The target is dephospho-CoA kinase from Gammaproteobacteria, the enzyme that carries out the last step of coenzyme A synthesis.

Target sequence: MLIVGLTGGIGSGKSAASDRFETLGVTVVDADVVAREVVEPGSSALGMIAKQFGTDVLHSDGEQKGALNRARLREIIFSDSNAKRWLETLLHPLIRSEIIRQLSQAESAYAILVSPLLFETKQSQLCTRTLLIDATEADQKIRAATRDNASEEDIGKIIAAQMPRKMKQERAHDIILNDGDLDHLNAVVDSQHEEYLKLAESK

The site is formed mostly by helices and loops, and mixes charged side chains with hydrophobic ones. The binder is a 71-residue miniprotein with three helices.

Starting binder sequence: SERDEDDEADAHLNANRELVRALMPLRRDPATGGYVATDEDVAQLKKIFGIPESVSDRAVRLGYRIFMGIR

Predicted complex (target, then binder):
Amino acid sequence: MLIVGLTGGIGSGKSAASDRFETLGVTVVDADVVAREVVEPGSSALGMIAKQFGTDVLHSDGEQKGALNRARLREIIFSDSNAKRWLETLLHPLIRSEIIRQLSQAESAYAILVSPLLFETKQSQLCTRTLLIDATEADQKIRAATRDNASEEDIGKIIAAQMPRKMKQERAHDIILNDGDLDHLNAVVDSQHEEYLKLAESK
Amino acid sequence: SERDEDDEADAHLNANRELVRALMPLRRDPATGGYVATDEDVAQLKKIFGIPESVSDRAVRLGYRIFMGIR
């Protein structure tokens, strides 16, 4: 199956693009959503967390009974770096396995993995092809500062902490430059979708 | 082997984002849809993720909103 890793920096329009692909009928697996799902009631991770830290990490009553008491778990790992490391070591492989499982069950012609840190991590290894939603640094600053009521200076610090735009451009198989309005982005996404349908048919 | 070592390195690079997604309340401003942090959320983010106390609460809230809402 064709699996396209979709990424983009702050203010690039990554989620607008992924929303359009989903509207076109493409299965979208979001790595951030999976990270929360792996600790929901009934998950193996929740059982392992309760075994490690005791049942007071679970809500004991109410509508959330049996669900992870996230506030209590935060208190535990705040005071114990070994507990934090144990939890990190537990969750990362479970999140990766769940991403693989959801991608394998996609019923669309191809699937998308949305990953904000696609190139910074090994999540790109899950993908057959990569798509960068790109924007100039100036556009990133304007869009992020306006959306989040923030100074361009603070946005610039966040951009500087991310992988450089040029490096993302070099690593991506495909690039959509988001240099227009939403209608323009949607049109370019629709064109890219048709190319991915052809790739998925040819295997 | 090399795949196992790469997976461990990958875990280190993702660790803070995965913990934030799994453990924080993920509160949203109903007017804007943007992620927001209460004073308690900010205090916990600083302590859990090793953010220096000298970093202003405004900077932590901004980073949290932007980091969680990359769009």

On the target, the site takes in I10 to S15, D30 to V39, a largely helical stretch from R70 to I95, the loop residues P116 and L117, and the region from R147 to Q162. All structures and binding effects described here come from computation rather than measurement. Each variant is compared with the parent sequence, meaning the best design up to that point.

Q: Is the L23Y variant predicted to retain less affinity for the target than the parent sequence?

A: Yes, far less. L23, in the binder's first helix, rests against target L73 and R74, and its backbone hydrogen-bonds to R74. With tyrosine, the binder cannot be placed reliably. The larger ring and its hydroxyl may not fit the space that leucine fills.

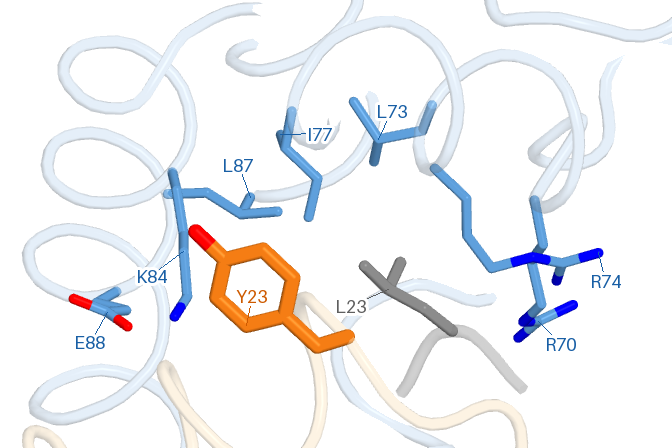
L23Y laid onto the parent's pose, with the old side chain gray, the new one orange, and target residues including L73, R74 and I77 blue. In every panel, a dashed line is a polar contact in that particular model; only those that persist from model to model count as bonds in the text.

Q: Would the A11P variant outcompete the parent sequence for the target?

A: No, it is predicted to lose by a wide margin. Binder A11 has no stable contact with the target, but it lies within the first helix. Proline lacks the backbone NH that a helix needs and probably distorts this one. No dependable binding arrangement emerges.

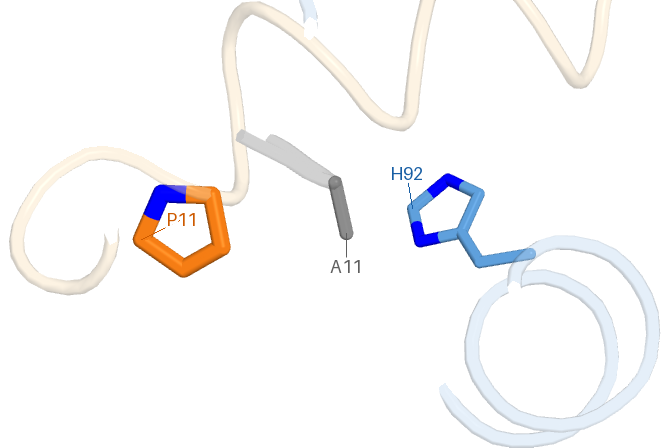
A11P, shown with target H92.

Q: Is the L19Q variant expected to bind the target more tightly than the parent sequence?

A: No, predicted binding is weaker. L19, in the binder's first helix, lies against target K84, L87 and E88. The variant's position on the target is uncertain, but a polar amide is probably a poor partner for target L87 and the hydrocarbon stems of its charged neighbours.

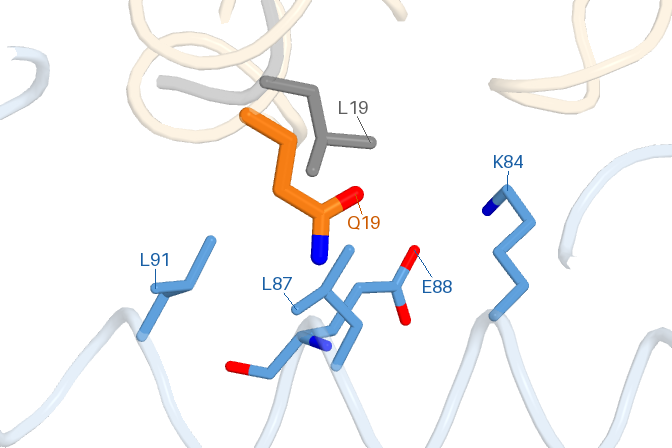
L19Q among target K84, L87, E88 and L91.

Q: Does the V20Q variant retain less predicted affinity than the parent sequence?

A: Yes, it retains less. Binder V20 makes no consistent target contact, and the variant has no trustworthy pose, so contacts do not explain the loss. Valine may help seat the first helix against the rest of the binder.

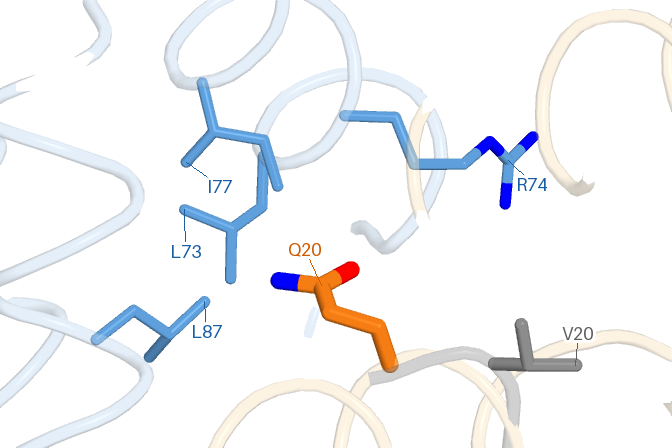
V20Q laid onto the parent's pose, with target L73, R74, I77 and L87.

Q: Would the E18Q variant beat the parent sequence in a competition for the target?

A: No, it would be expected to lose. From the first helix, binder E18 hydrogen-bonds to target H92 and leans on H92 and I95. Glutamine has nearly the same shape and can still form hydrogen bonds, yet the variant finds no clear placement. This suggests that the negatively charged carboxylate itself matters.

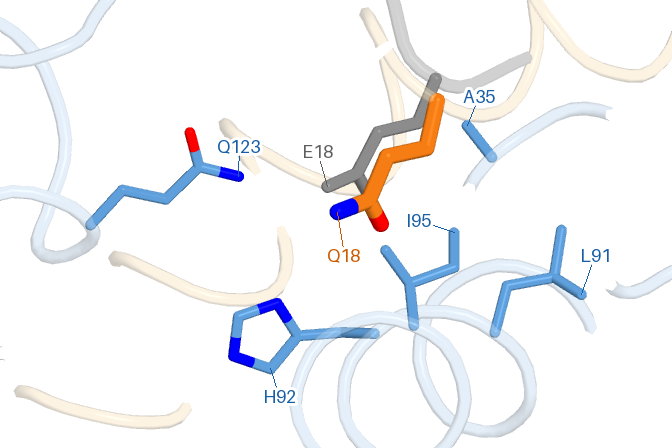
E18Q with target residues including H92, I95 and Q123.

Q: Does the I48D variant bind more tightly than the parent sequence in the predictions?

A: No, computed binding is far weaker. I48, in the binder's second helix, nestles against target R74 and F78, with a backbone hydrogen bond to K84. How the variant would sit is unresolved. Although target R74 and K84 are positive, the spot appears to need hydrophobic bulk beside the aromatic ring, which aspartate cannot supply.

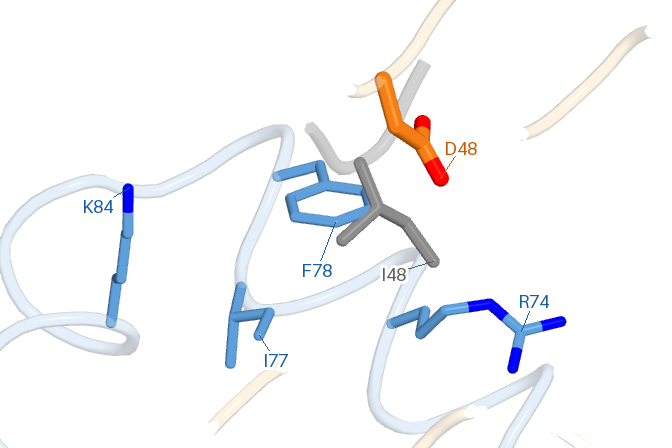
I48D beside target R74, I77, F78 and K84.

Q: Is the P25E variant computed to keep less affinity than the parent sequence?

A: Yes, much less. Binder P25 sits in the loop after the first helix and touches target R74. Glutamate could in principle pair with that arginine, but no reliable complex is predicted. Proline's rigid ring may hold the loop in shape as well as providing a contact surface.

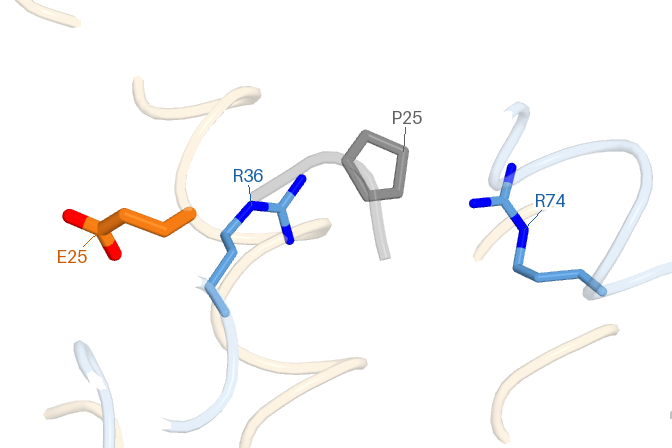
P25E laid onto the parent's pose, with target R36 and R74.

Q: Would the D10F variant outcompete the parent sequence?

A: Yes, it is predicted to, and D10F is carried forward. In the first helix, binder D10 touches target K122 and hydrogen-bonds to its backbone. F10 instead meets target K157, I158 and A161, where the ring probably helps by covering nonpolar surface. Elsewhere, binder E18 gains a hydrogen bond to target Q123, while binder R65 loses its salt bridge to target D148.

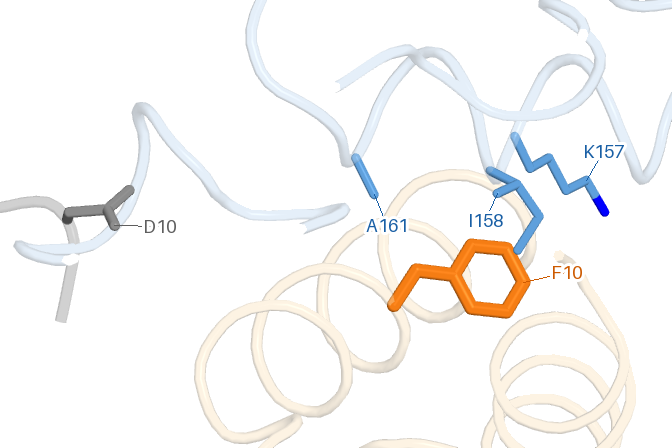
D10F with the old binder laid onto the new pose, beside target K157, I158 and A161.

Q: Is the L26G variant modelled to bind more tightly than the parent sequence?

A: No, modelled binding is weaker. The binder's loop residue L26 lies against target R36, and glycine gives up that contact. Binder F10 also loses touch with target K157, and binder E18 loses its hydrogen bond to target Q123, so the cost may extend beyond the loop.

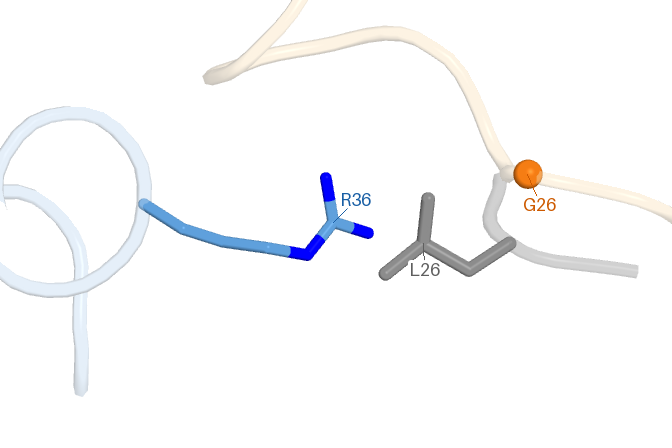
L26G beside target R36.

Q: Does the R21L variant retain less computed affinity than the parent sequence?

A: No, it retains about the same, and the parent sequence stays. Here R21, in the binder's first helix, touches target D32 without a salt bridge, and its backbone hydrogen-bonds to target R36. Leucine keeps both interactions and also reaches target A35, which may be why the charge is not missed.

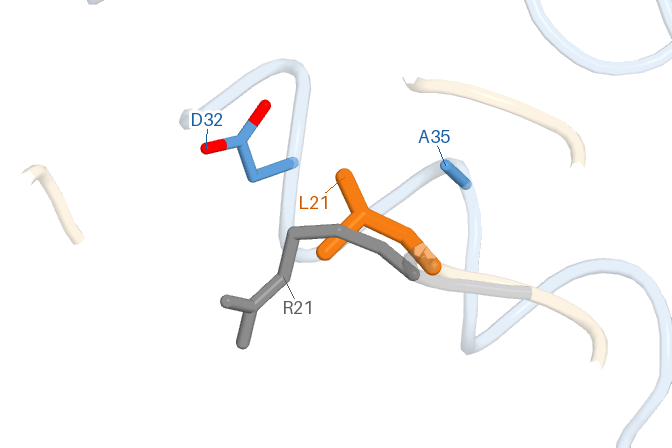
R21L with target D32 and A35.

Q: Would the E18K variant win the target from the parent sequence?

A: No, the prediction is that it would lose. Lysine preserves binder E18's contact with target I95 but drops the hydrogen bonds to target H92 and Q123. Together with E18Q, this points to a preference for an acidic hydrogen-bond acceptor at this position.

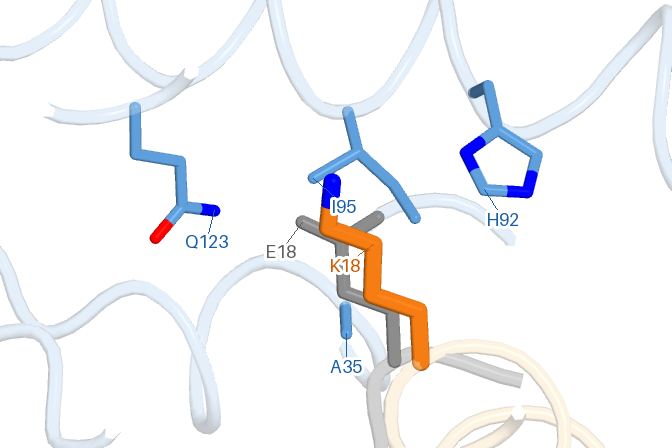
E18K among target A35, H92, I95 and Q123.

Q: Is the D6V variant expected to hold the target more tightly than the parent sequence?

A: Yes, predicted binding is tighter, and D6V joins D10F. Early in the first helix, binder D6 forms a salt bridge with target K157, whereas valine only grazes target D154 and I158. Binder R3, meanwhile, gains a salt bridge to target E153 and contact with K157. The benefit may come from that rearrangement, or from removing a negative charge near target D154.

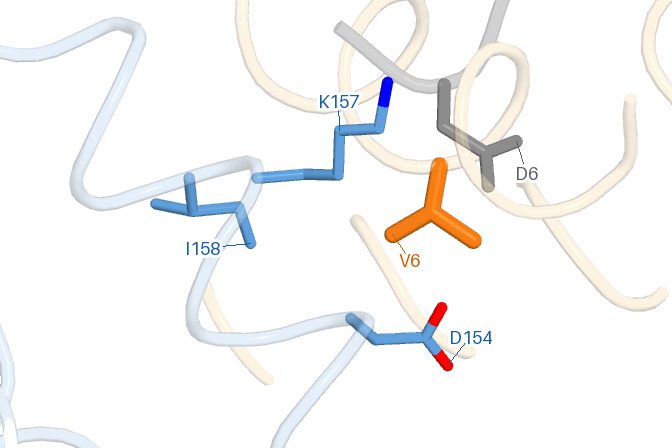
D6V with target D154, K157 and I158.

Q: Is the I70D variant predicted to retain less affinity than the parent sequence?

A: No, it is predicted to hold more, and the mutation is kept. In the binder's C-terminal tail, I70 touches target I10 and P116. Aspartate instead forms a salt bridge with target K14, a charge pairing that seems to suit this spot better. Binder R65 also gains a hydrogen bond to the backbone of target N149.

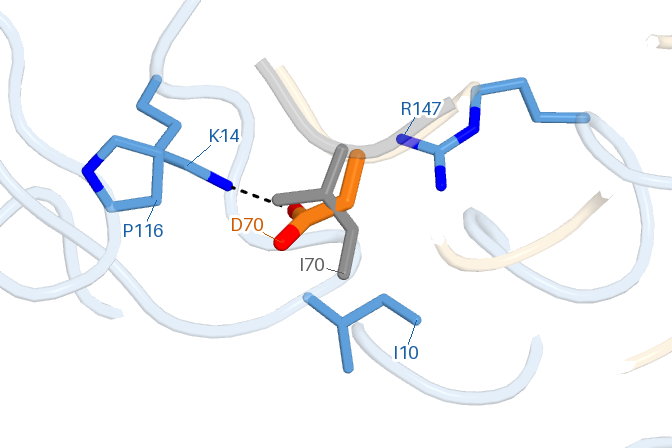
I70D among target I10, K14, P116 and R147.

Q: Would the R21V variant outcompete the parent sequence for the target?

A: No, it is expected to lose. In this parent, binder R21 has a salt bridge to target D32. Valine forfeits it, although it touches the same target residues as leucine does in R21L. The missing bridge or valine's poorer fit to a helix could be responsible, and because the two variants have different parents, these explanations cannot be separated.

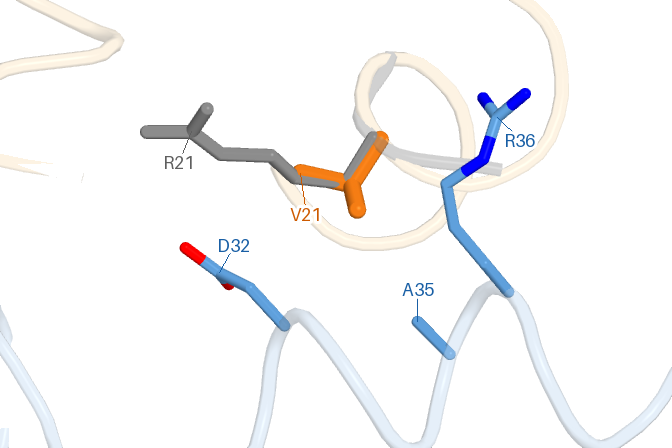
R21V beside target D32, A35 and R36.

Q: Made in the current parent sequence, does L26G give tighter predicted binding?

A: No, predicted binding is essentially unchanged, and leucine stays. The loop position again loses its contact with target R36. This time binder R27 also moves away from the like-charged target R74, and binder L23 gains contact with target L73, which may offset the loss.

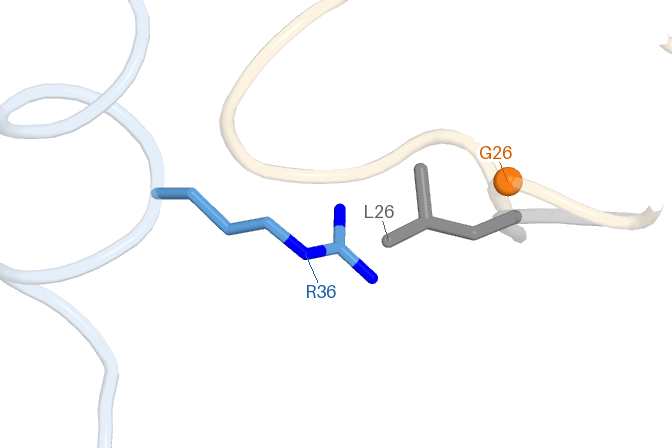
L26G, shown with target R36.

Q: Does the D7A variant retain less modelled affinity than the parent sequence?

A: No, it is modelled to hold more, and D7A is kept. Both side chains at this first-helix position lie against target K157 and I158, so local contacts do not explain the gain. Alanine favors a helix more than aspartate does and may sit more comfortably beside nonpolar target I158. Binder I66 also gains a backbone hydrogen bond to target R147.

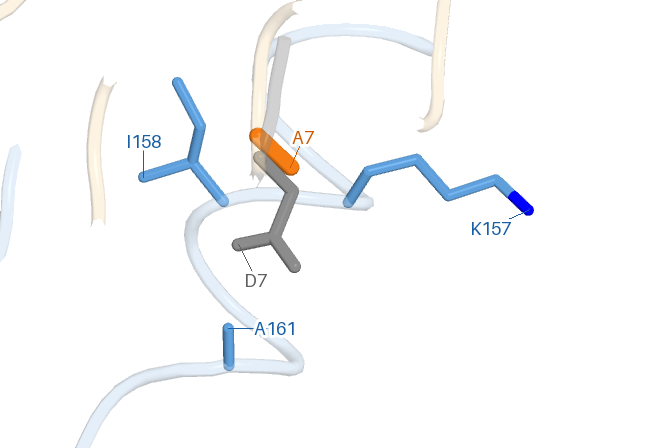
D7A with target K157, I158 and A161.

Q: Which design ranks best overall?

A: The D6V/D7A/D10F/I70D variant, which is predicted to bind far better than the starting design and has a confidently modelled interface.

Final binder sequence: SERDEVAEAFAHLNANRELVRALMPLRRDPATGGYVATDEDVAQLKKIFGIPESVSDRAVRLGYRIFMGDR

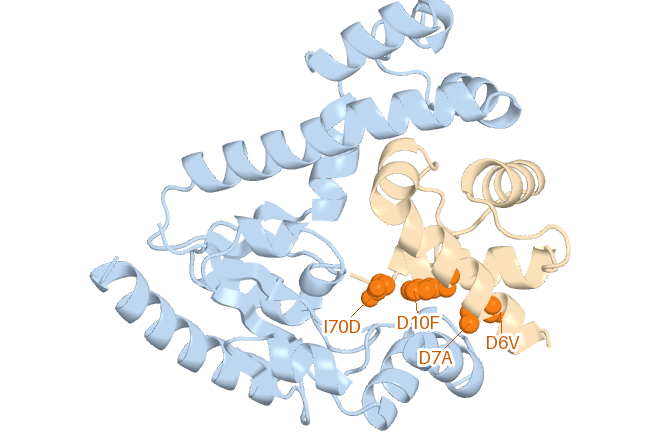
The whole final complex, with the target pale blue, the binder pale orange, and the side chains of D6V/D7A/D10F/I70D as orange spheres.

Q: What does this target want from a binder?

A: The predictions favor a hydrophobic centre, with binder L19, L23 and I48 against the target surface around R74, F78, K84 and L87, and with proline kept at binder position 25. They also favor nonpolar side chains over aspartate at binder positions 6, 7 and 10, which face target D154, K157 and I158.

Acidic side chains are favored where they have specific partners: binder E18 with target H92, and binder D70 with target K14. Binder R17 and R21 both pair with target D32 in the final model, although R17 is untested and leucine matches R21 in an earlier parent. Binder L26 is worth keeping against target R36, though its importance depends on the surrounding sequence.

The predictions argue against proline at position 11 of the first helix, tyrosine at 23, glutamine at 19 or 20, glutamine or lysine at 18, and valine at 21. They also disfavor the acids tried at 25 and 48, so a nearby positive charge on the target is not reason enough to add a negative one to the binder.